In silico affinity maturation of a minibinder against an archaeal ribonuclease P protein

The target is Ribonuclease P protein component 2 from the Asgard group, possibly one domain of the full protein. Ribonuclease P is the enzyme that trims the leader from the front of precursor transfer RNAs. Both the structures and the binding outcomes below come from computer prediction; nothing here has been tested in an assay.

Target sequence: MKAEKHRYIAFEIISKINEITEEKLLNTIWHQLYTLYGEHGTSKMGLWLMNFDPKNKKGILRCNLKELDKLRTALATITSFDRKKQPEVIFYIIGISGTIKTIKEKYFLEK

The binder is a minibinder of 64 residues, and the first parent, meaning the best design so far, is this one.

Starting binder sequence: DDDDDEEFIKELEEELEELFKKYGVDERVRKAIRSAVKQLREAGASKKLLKEFARKIQRYLANQ

Co-folded model of the target and the binder:
Amino acid sequence: MKAEKHRYIAFEIISKINEITEEKLLNTIWHQLYTLYGEHGTSKMGLWLMNFDPKNKKGILRCNLKELDKLRTALATITSFDRKKQPEVIFYIIGISGTIKTIKEKYFLEK
Amino acid sequence: DDDDDEEFIKELEEELEELFKKYGVDERVRKAIRSAVKQLREAGASKKLLKEFARKIQRYLANQ
């Protein structure tokens, strides 16, 4: 059995929304992945939220390497939470790395 | 058709830059939107998805 290769995505959410809960974030990401790729494509993601700051709207996601492009696309195309039609958010991908150490270095350097 | 895709992306990026000027968009928002287009292009997103994205961004910018 081969070890699964992972990628880590550091992201920020640009929005006037004061605070975004972890639950709302994850529900929205899963919904977008399902909308784009269906149940089968979404089940392959290996998605894990490694860290998230609700007030600063910054976090780190992990996914399987082979599914990175799906996650990039899903994040880039999310423009709202709570199924609202009015766009109110933009996901900014700060960086992508194969190790958590490197992604944290990039993430903290932008402080 | 790679040539059509490249031309489409150039037109999309030009349209977005005109919208940034029109609405006086903050630089952090501009950077985020440019990055989103880059992510979609690098991920191989379809023209259909890029058109849907552009429409949502237009609405986003108009409601700033």

The site on the target combines three kinds of surface. A helix supplies D69, R72, T73, A76 and T77, a mix of charge and small side chains. Strands supply E12, I14, I90, Y92 and I93, which are mostly greasy. A loop adds P87, E88 and V89. The binder covers this surface with its helices 2 and 3. In the starting model, binder R28 pairs with target E12, binder E42 pairs with target R72, binder L40 sits against target T73, A76 and T77, and binder Y60 covers target P87 to I90. Each candidate below changes the current parent, and a candidate replaces the parent only when it is predicted to bind better.

Trial 1. The candidate carries A36P/Q39R/E42G/K56R, three mutations in helix 2 and one in helix 3. After these changes, the binder is predicted to show a large loss in affinity relative to the parent, which stays in place. In the parent, binder Q39 hydrogen-bonds to target R72 and rests on I93, E42 forms a salt bridge with the same R72, K56 lies against T79, and A36 makes only slight contact with A76. The candidate has no reliable modelled pose, so its new contacts cannot be read. A likely contributor is charge, since E42G removes a negative partner of target R72 while Q39R brings a positive group near it, but the four mutations are not separated.

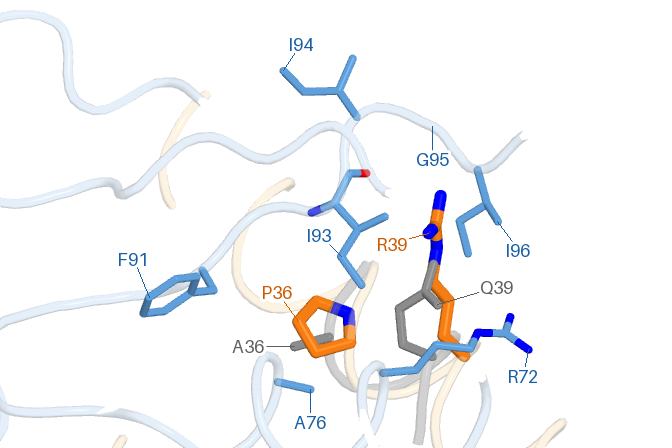
Binder mutations Q39R and A36P laid onto the parent's pose, with old side chains in gray, new ones in orange and target residues including R72, A76 and I93 in blue. Only one of the repeated predictions is pictured each time, with dashes for its possible hydrogen bonds; the description keeps to bonds found in a majority of the models.

Trial 2. The candidate carries S35N, in the middle of binder helix 2. Its grip on the target is predicted to be far tighter than before, and it becomes the new parent. Binder S35 rests on target Y92. N35 keeps that contact and adds a hydrogen bond from its side chain to the backbone of target I93. Binder A32, one turn earlier, also gains contact with target I14. The longer polar side chain probably helps by reaching a backbone partner that serine does not reach in the model.

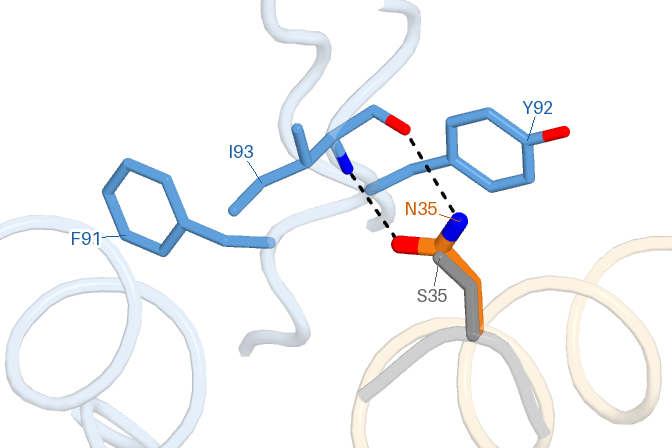
Binder mutation S35N beside target F91, Y92 and I93.

Trial 3. The candidate carries L40V, which shortens a greasy side chain in helix 2. The predicted change in binding is a large decrease, so L40 is retained. Binder L40 packs against target T73, A76 and T77. V40 loses T73 and keeps only faint contact with the other two. The smaller side chain probably leaves this part of the target helix poorly covered.

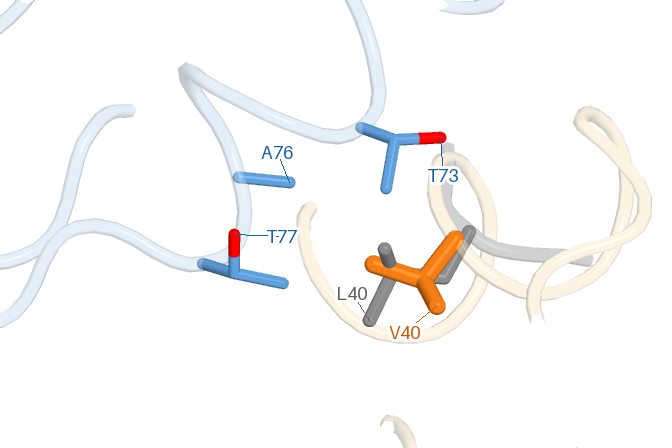
Binder mutation L40V beside target T73, A76 and T77.

Trial 4. The candidate carries K31R, swapping one positively charged residue for another in helix 2. Regarding the target, it is predicted to be about as good a binder as the parent, which is kept. Binder K31 touches target Y92 only lightly in the parent, and R31 does the same. With charge and contact both preserved, a similar result is unsurprising.

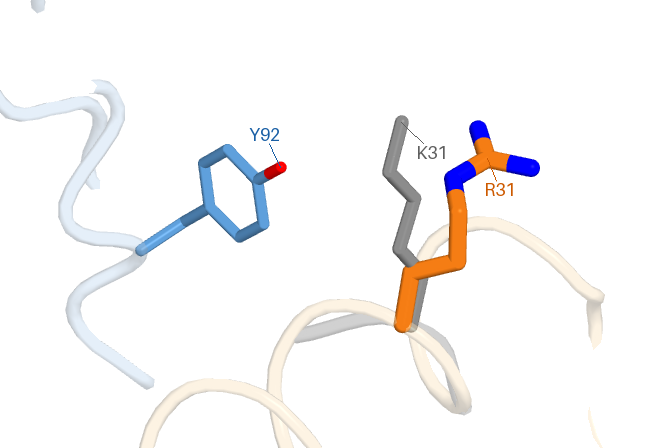
Binder mutation K31R beside target Y92.

Trial 5. The candidate carries A32M, placing a long, flexible side chain where helix 2 has a small one. Engineered into the parent, the mutation is predicted to loosen binding greatly, and A32 stays. Binder A32 nestles against target I14, I90 and Y92. No trustworthy pose is modelled for M32, so its contacts remain unknown. Methionine suits greasy neighbors in principle, so the likelier problem is its size in a space that alanine already fills.

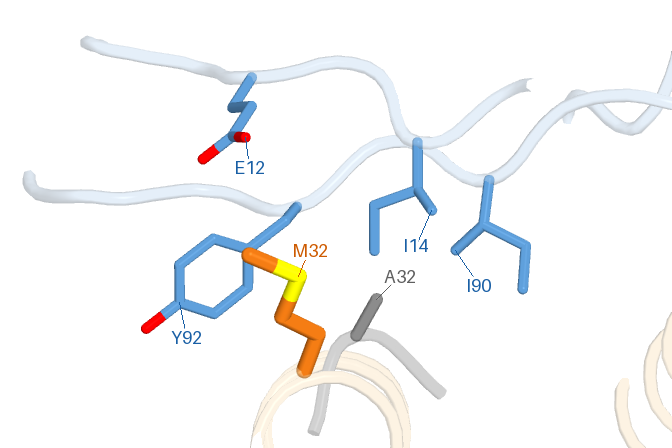
Binder mutation A32M beside target E12, I14, I90 and Y92.

Trial 6. The candidate carries Q39H, exchanging one polar helix 2 residue for another with a ring. When binding to the target is assessed, this variant is predicted to bind more strongly than the parent, and it takes over as parent. Binder Q39 and H39 make the same listed contacts, a hydrogen bond to target R72 and packing on I93. Elsewhere, binder A43 gains contact with target R72, while binder N63 loses a hydrogen bond to target Q86. These changes point in opposite directions and do not clearly explain the gain.

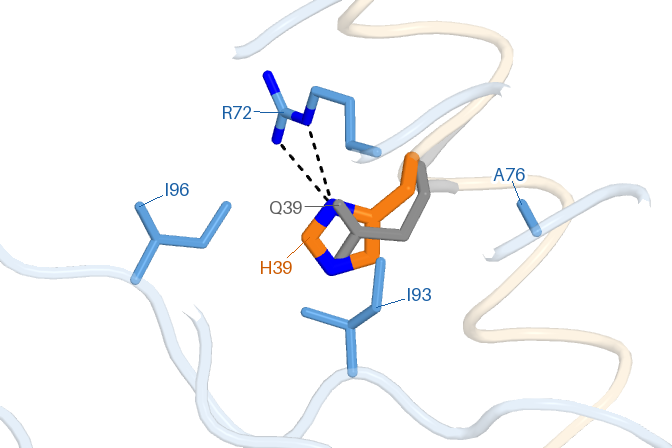
Binder mutation Q39H beside target R72, A76, I93 and I96.

Trial 7. The candidate carries L12I/V29I/A36N/R59E, spread over all three binder helices. After these changes, the binder is predicted to show a gain in affinity over the parent, and all four mutations are carried forward. Binder residue 12 has no steady target contact before or after, and residue 29 only grazes target I14 in both versions. Binder A36 packs on target A76; N36 keeps this and adds a side-chain hydrogen bond to the backbone of F91. Binder E59 still rests on target P87, as R59 does. Binder Y60 gains V89, but A32 loses I90, N35 loses I93 packing and K56 loses T79. The new hydrogen bond from N36 is a plausible source of the gain, though the trial cannot assign credit to any one mutation.

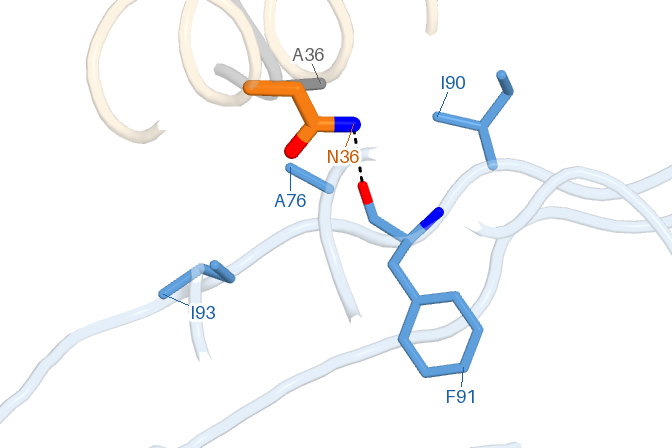
Binder mutation A36N beside target A76, I90, F91 and I93.

Trial 8. The candidate carries F53I, replacing an aromatic residue in helix 3 with a smaller greasy one. The variant's grip on the target is predicted to be about as tight as before, and the parent keeps F53. Both binder side chains pack on target T77. Greasy contact seems to be enough here, without a need for the aromatic ring.

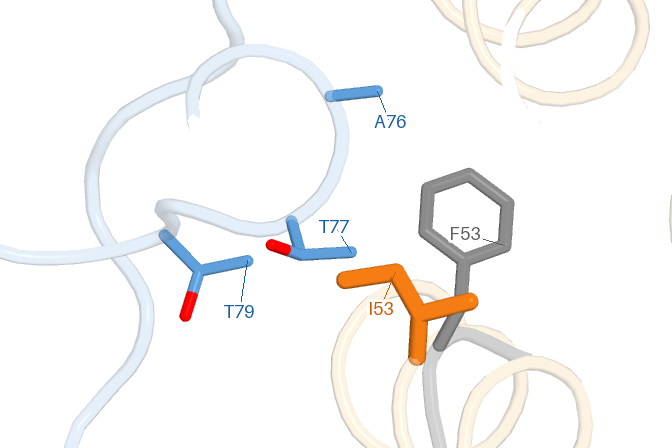
Binder mutation F53I beside target A76, T77 and T79.

Trial 9. The candidate carries K56V, trading a charged helix 3 side chain for a short greasy one. The predicted change in binding is close to none, so the parent is unchanged. Binder K56 has slight contact with target T79, K85 and P87. V56 packs more firmly on T79 and P87 but no longer reaches K85. The firmer packing brings no clear predicted benefit, which suggests that this edge position matters little.

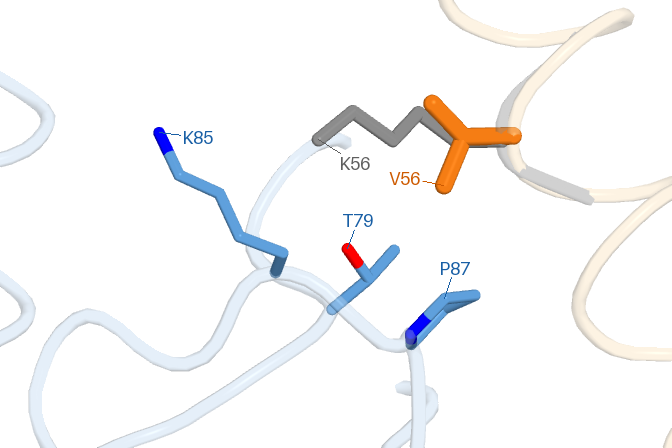
Binder mutation K56V beside target T79, K85 and P87.

Trial 10. The candidate carries H39N, a second polar alternative at this helix 2 position. Regarding the target, it is predicted to be roughly as good a binder as the parent, and H39 remains. Binder N39 repeats both contacts of H39, the hydrogen bond to target R72 and the packing on I93. Binder Y60 loses its contact with target V89, without an evident cost. The shared polar contact with R72 probably accounts for the similarity.

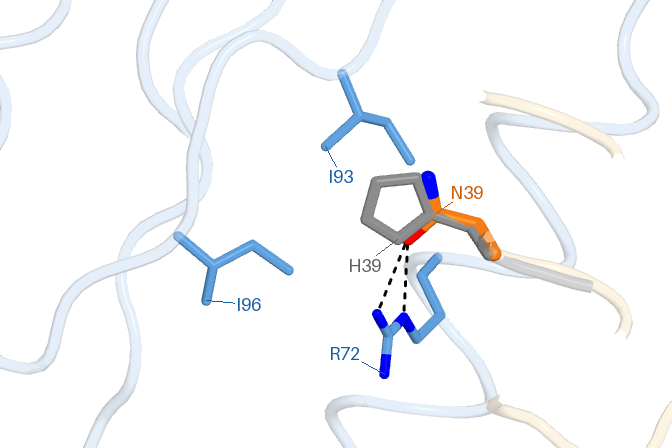
Binder mutation H39N beside target R72, I93 and I96.

Trial 11. The candidate carries A32L, another larger greasy side chain at position 32. Engineered into the parent, it is predicted to loosen binding by a wide margin, so A32 is kept. Binder A32 packs on target Y92, and L32 touches both Y92 and I14. The gain is local, because binder R28 loses its salt bridge with target E12 and its packing on I14, and binder K31 loses Y92. Leucine's extra bulk probably disturbs these neighbors.

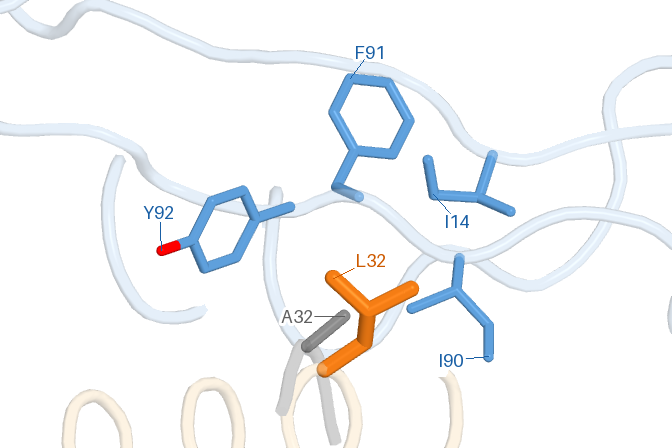
Binder mutation A32L beside target I14, I90, F91 and Y92.

Trial 12. The candidate carries R28H, near the start of helix 2. When binding to the target is assessed, this variant is predicted to bind about as strongly as the parent, which is retained. Binder R28 forms a salt bridge with target E12 and packs on I14. H28 has a hydrogen bond to E12 instead, keeps I14 and adds Y92, while binder H39 gains packing on target R72. Keeping a polar partner for E12 may be what holds binding steady.

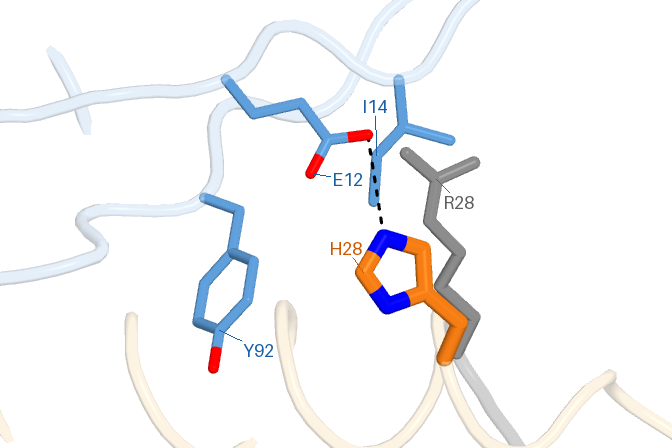
Binder mutation R28H beside target E12, I14 and Y92.

Trial 13. The candidate carries N36K, putting a long, charged side chain in helix 2. After this mutation, the binder is predicted to show a large loss in affinity relative to the parent, so N36 stays. Binder N36 packs on target A76 and hydrogen-bonds to the backbone of F91. The model gives no dependable pose for K36, so the fate of those contacts is uncertain. Lysine's length and charge probably suit this spot less well than a compact, neutral side chain.

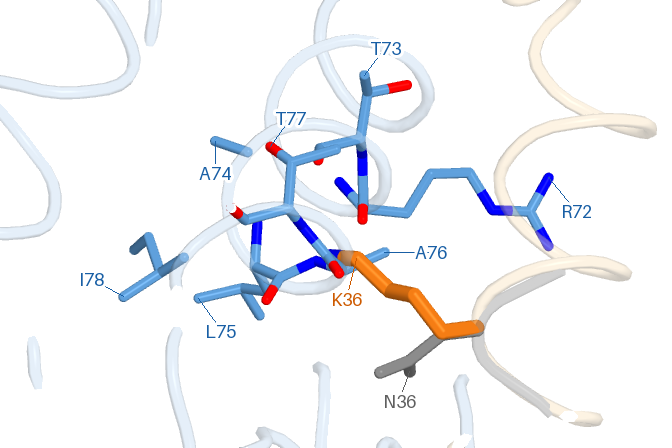
Binder mutation N36K laid onto the parent's pose, beside target residues R72 to I78.

Trial 14. The candidate carries R28S/F53V/I57M/Y60E, one mutation in helix 2 and three in helix 3. Its grip on the target is predicted to be far looser than before, and none of the four is kept. In the parent, binder R28 pairs with target E12 and packs on I14, F53 packs on T77, I57 lightly touches I90, and Y60 covers P87, E88, V89 and I90. The candidate's pose is too uncertain to interpret. Y60E may well contribute, as it swaps a broad aromatic side chain for a negative one near target E88, but the trial does not isolate it.

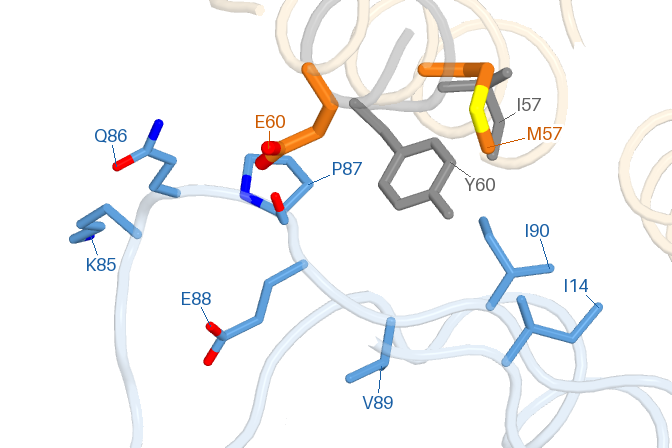
Binder mutations Y60E and I57M laid onto the parent's pose, beside target I14 and residues K85 to I90.

Trial 15. The candidate carries A32K/H39Y/F53G/K56R, two mutations in each of helices 2 and 3. The predicted change in binding is a large decrease, and the parent stands. There, binder A32 packs on target Y92, H39 hydrogen-bonds to R72 and packs on I93, F53 packs on T77, and K56 has marginal contact with T79, K85 and P87. Again no pose can be relied on. A long, charged K32 beside the greasy strands is a reasonable suspect, but the blame cannot be divided among the four.

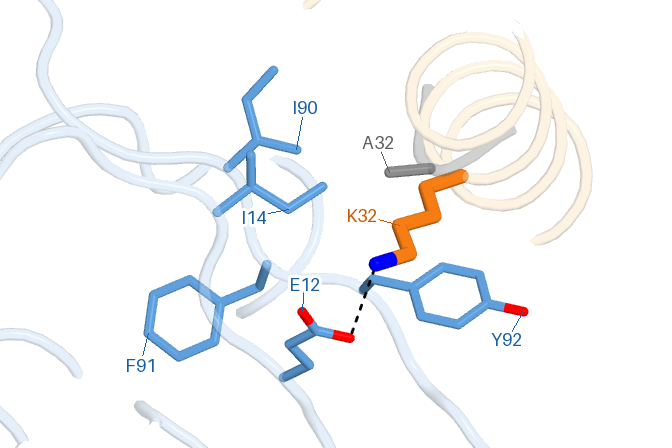
Binder mutation A32K beside target E12, I14, I90, F91 and Y92.

Trial 16. The candidate carries L40K, replacing a greasy helix 2 residue with a charged one. Regarding the target, it is predicted to be a far worse binder than the parent, which keeps L40. Binder L40 packs on target T73, A76 and T77. K40 still packs on T77 and gains a side-chain hydrogen bond to the backbone of A76, but T73 is lost, as is the contact between binder Y60 and target V89. The new hydrogen bond apparently does not make up for the lost greasy packing.

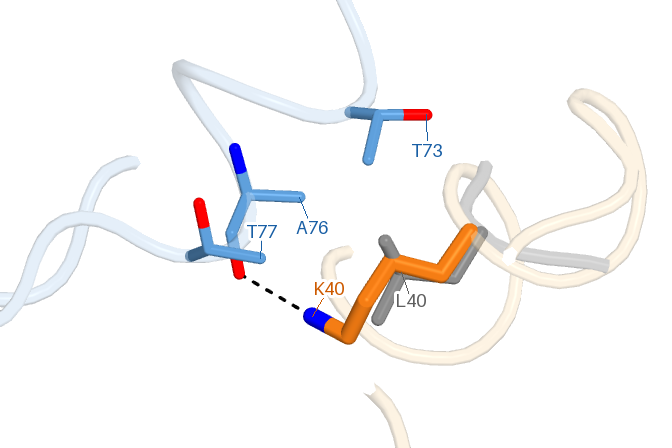
Binder mutation L40K beside target T73, A76 and T77.

Trial 17. The candidate carries Y60F, which removes only the hydroxyl group from a helix 3 aromatic residue. Engineered into the parent, the mutation is predicted to leave binding essentially preserved, and Y60 is retained. Both binder side chains pack on target P87, E88, V89 and I90, although binder I33 loses its contact with I90. The aromatic ring, rather than the hydroxyl, probably does most of the work.

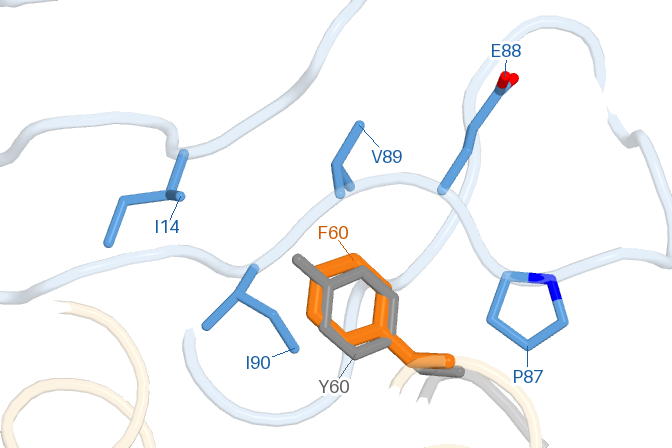
Binder mutation Y60F beside target I14, P87, E88, V89 and I90.

The overall best is therefore the candidate from trial 7, which carries S35N, Q39H, L12I, V29I, A36N and R59E relative to the start. It is predicted to bind far more strongly than the starting design, with a confidently modelled interface.

Final binder sequence: DDDDDEEFIKEIEEELEELFKKYGVDERIRKAIRNNVKHLREAGASKKLLKEFARKIQEYLANQ

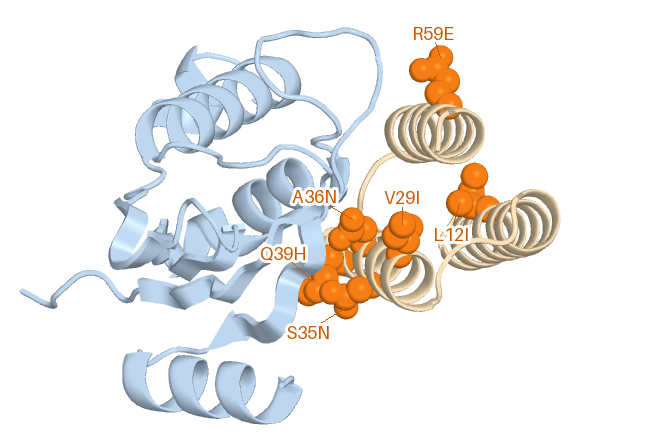
The whole final complex, with the target in pale blue, the binder in pale orange and the side chains that differ from the start as orange spheres.

What this target wants from a binder, as far as the predictions go, is a closely fitted helix 2 supported by a more tolerant helix 3. Against the target's strands, they favor a small residue at binder position 32: methionine and leucine both cost a great deal, and lysine appears only in a losing combination. At position 35 they favor asparagine, whose side chain reaches the backbone of target I93 while still packing on Y92. Asparagine also looks suitable at position 36, where it can reach the backbone of F91, though it arrived with three other mutations. Lysine there is strongly disfavored.

Against the target helix, the predictions favor leucine at position 40, since neither the shorter valine nor the charged lysine replaces it. Position 39 calls for a polar side chain that can hydrogen-bond to target R72; histidine is predicted to beat glutamine, and asparagine matches histidine. Keeping E42 as a negative partner for R72 is sensible, although its loss was tried only alongside other changes. Near target E12, arginine or histidine at position 28 serves about equally well.

In helix 3, an aromatic residue at position 60 suits the stretch from P87 to I90, and phenylalanine does as well as tyrosine. Position 53 accepts phenylalanine or isoleucine, and position 56 accepts lysine or valine. The main things to avoid are extra bulk at position 32, a long charged side chain at position 36, and any loss of greasy packing at position 40.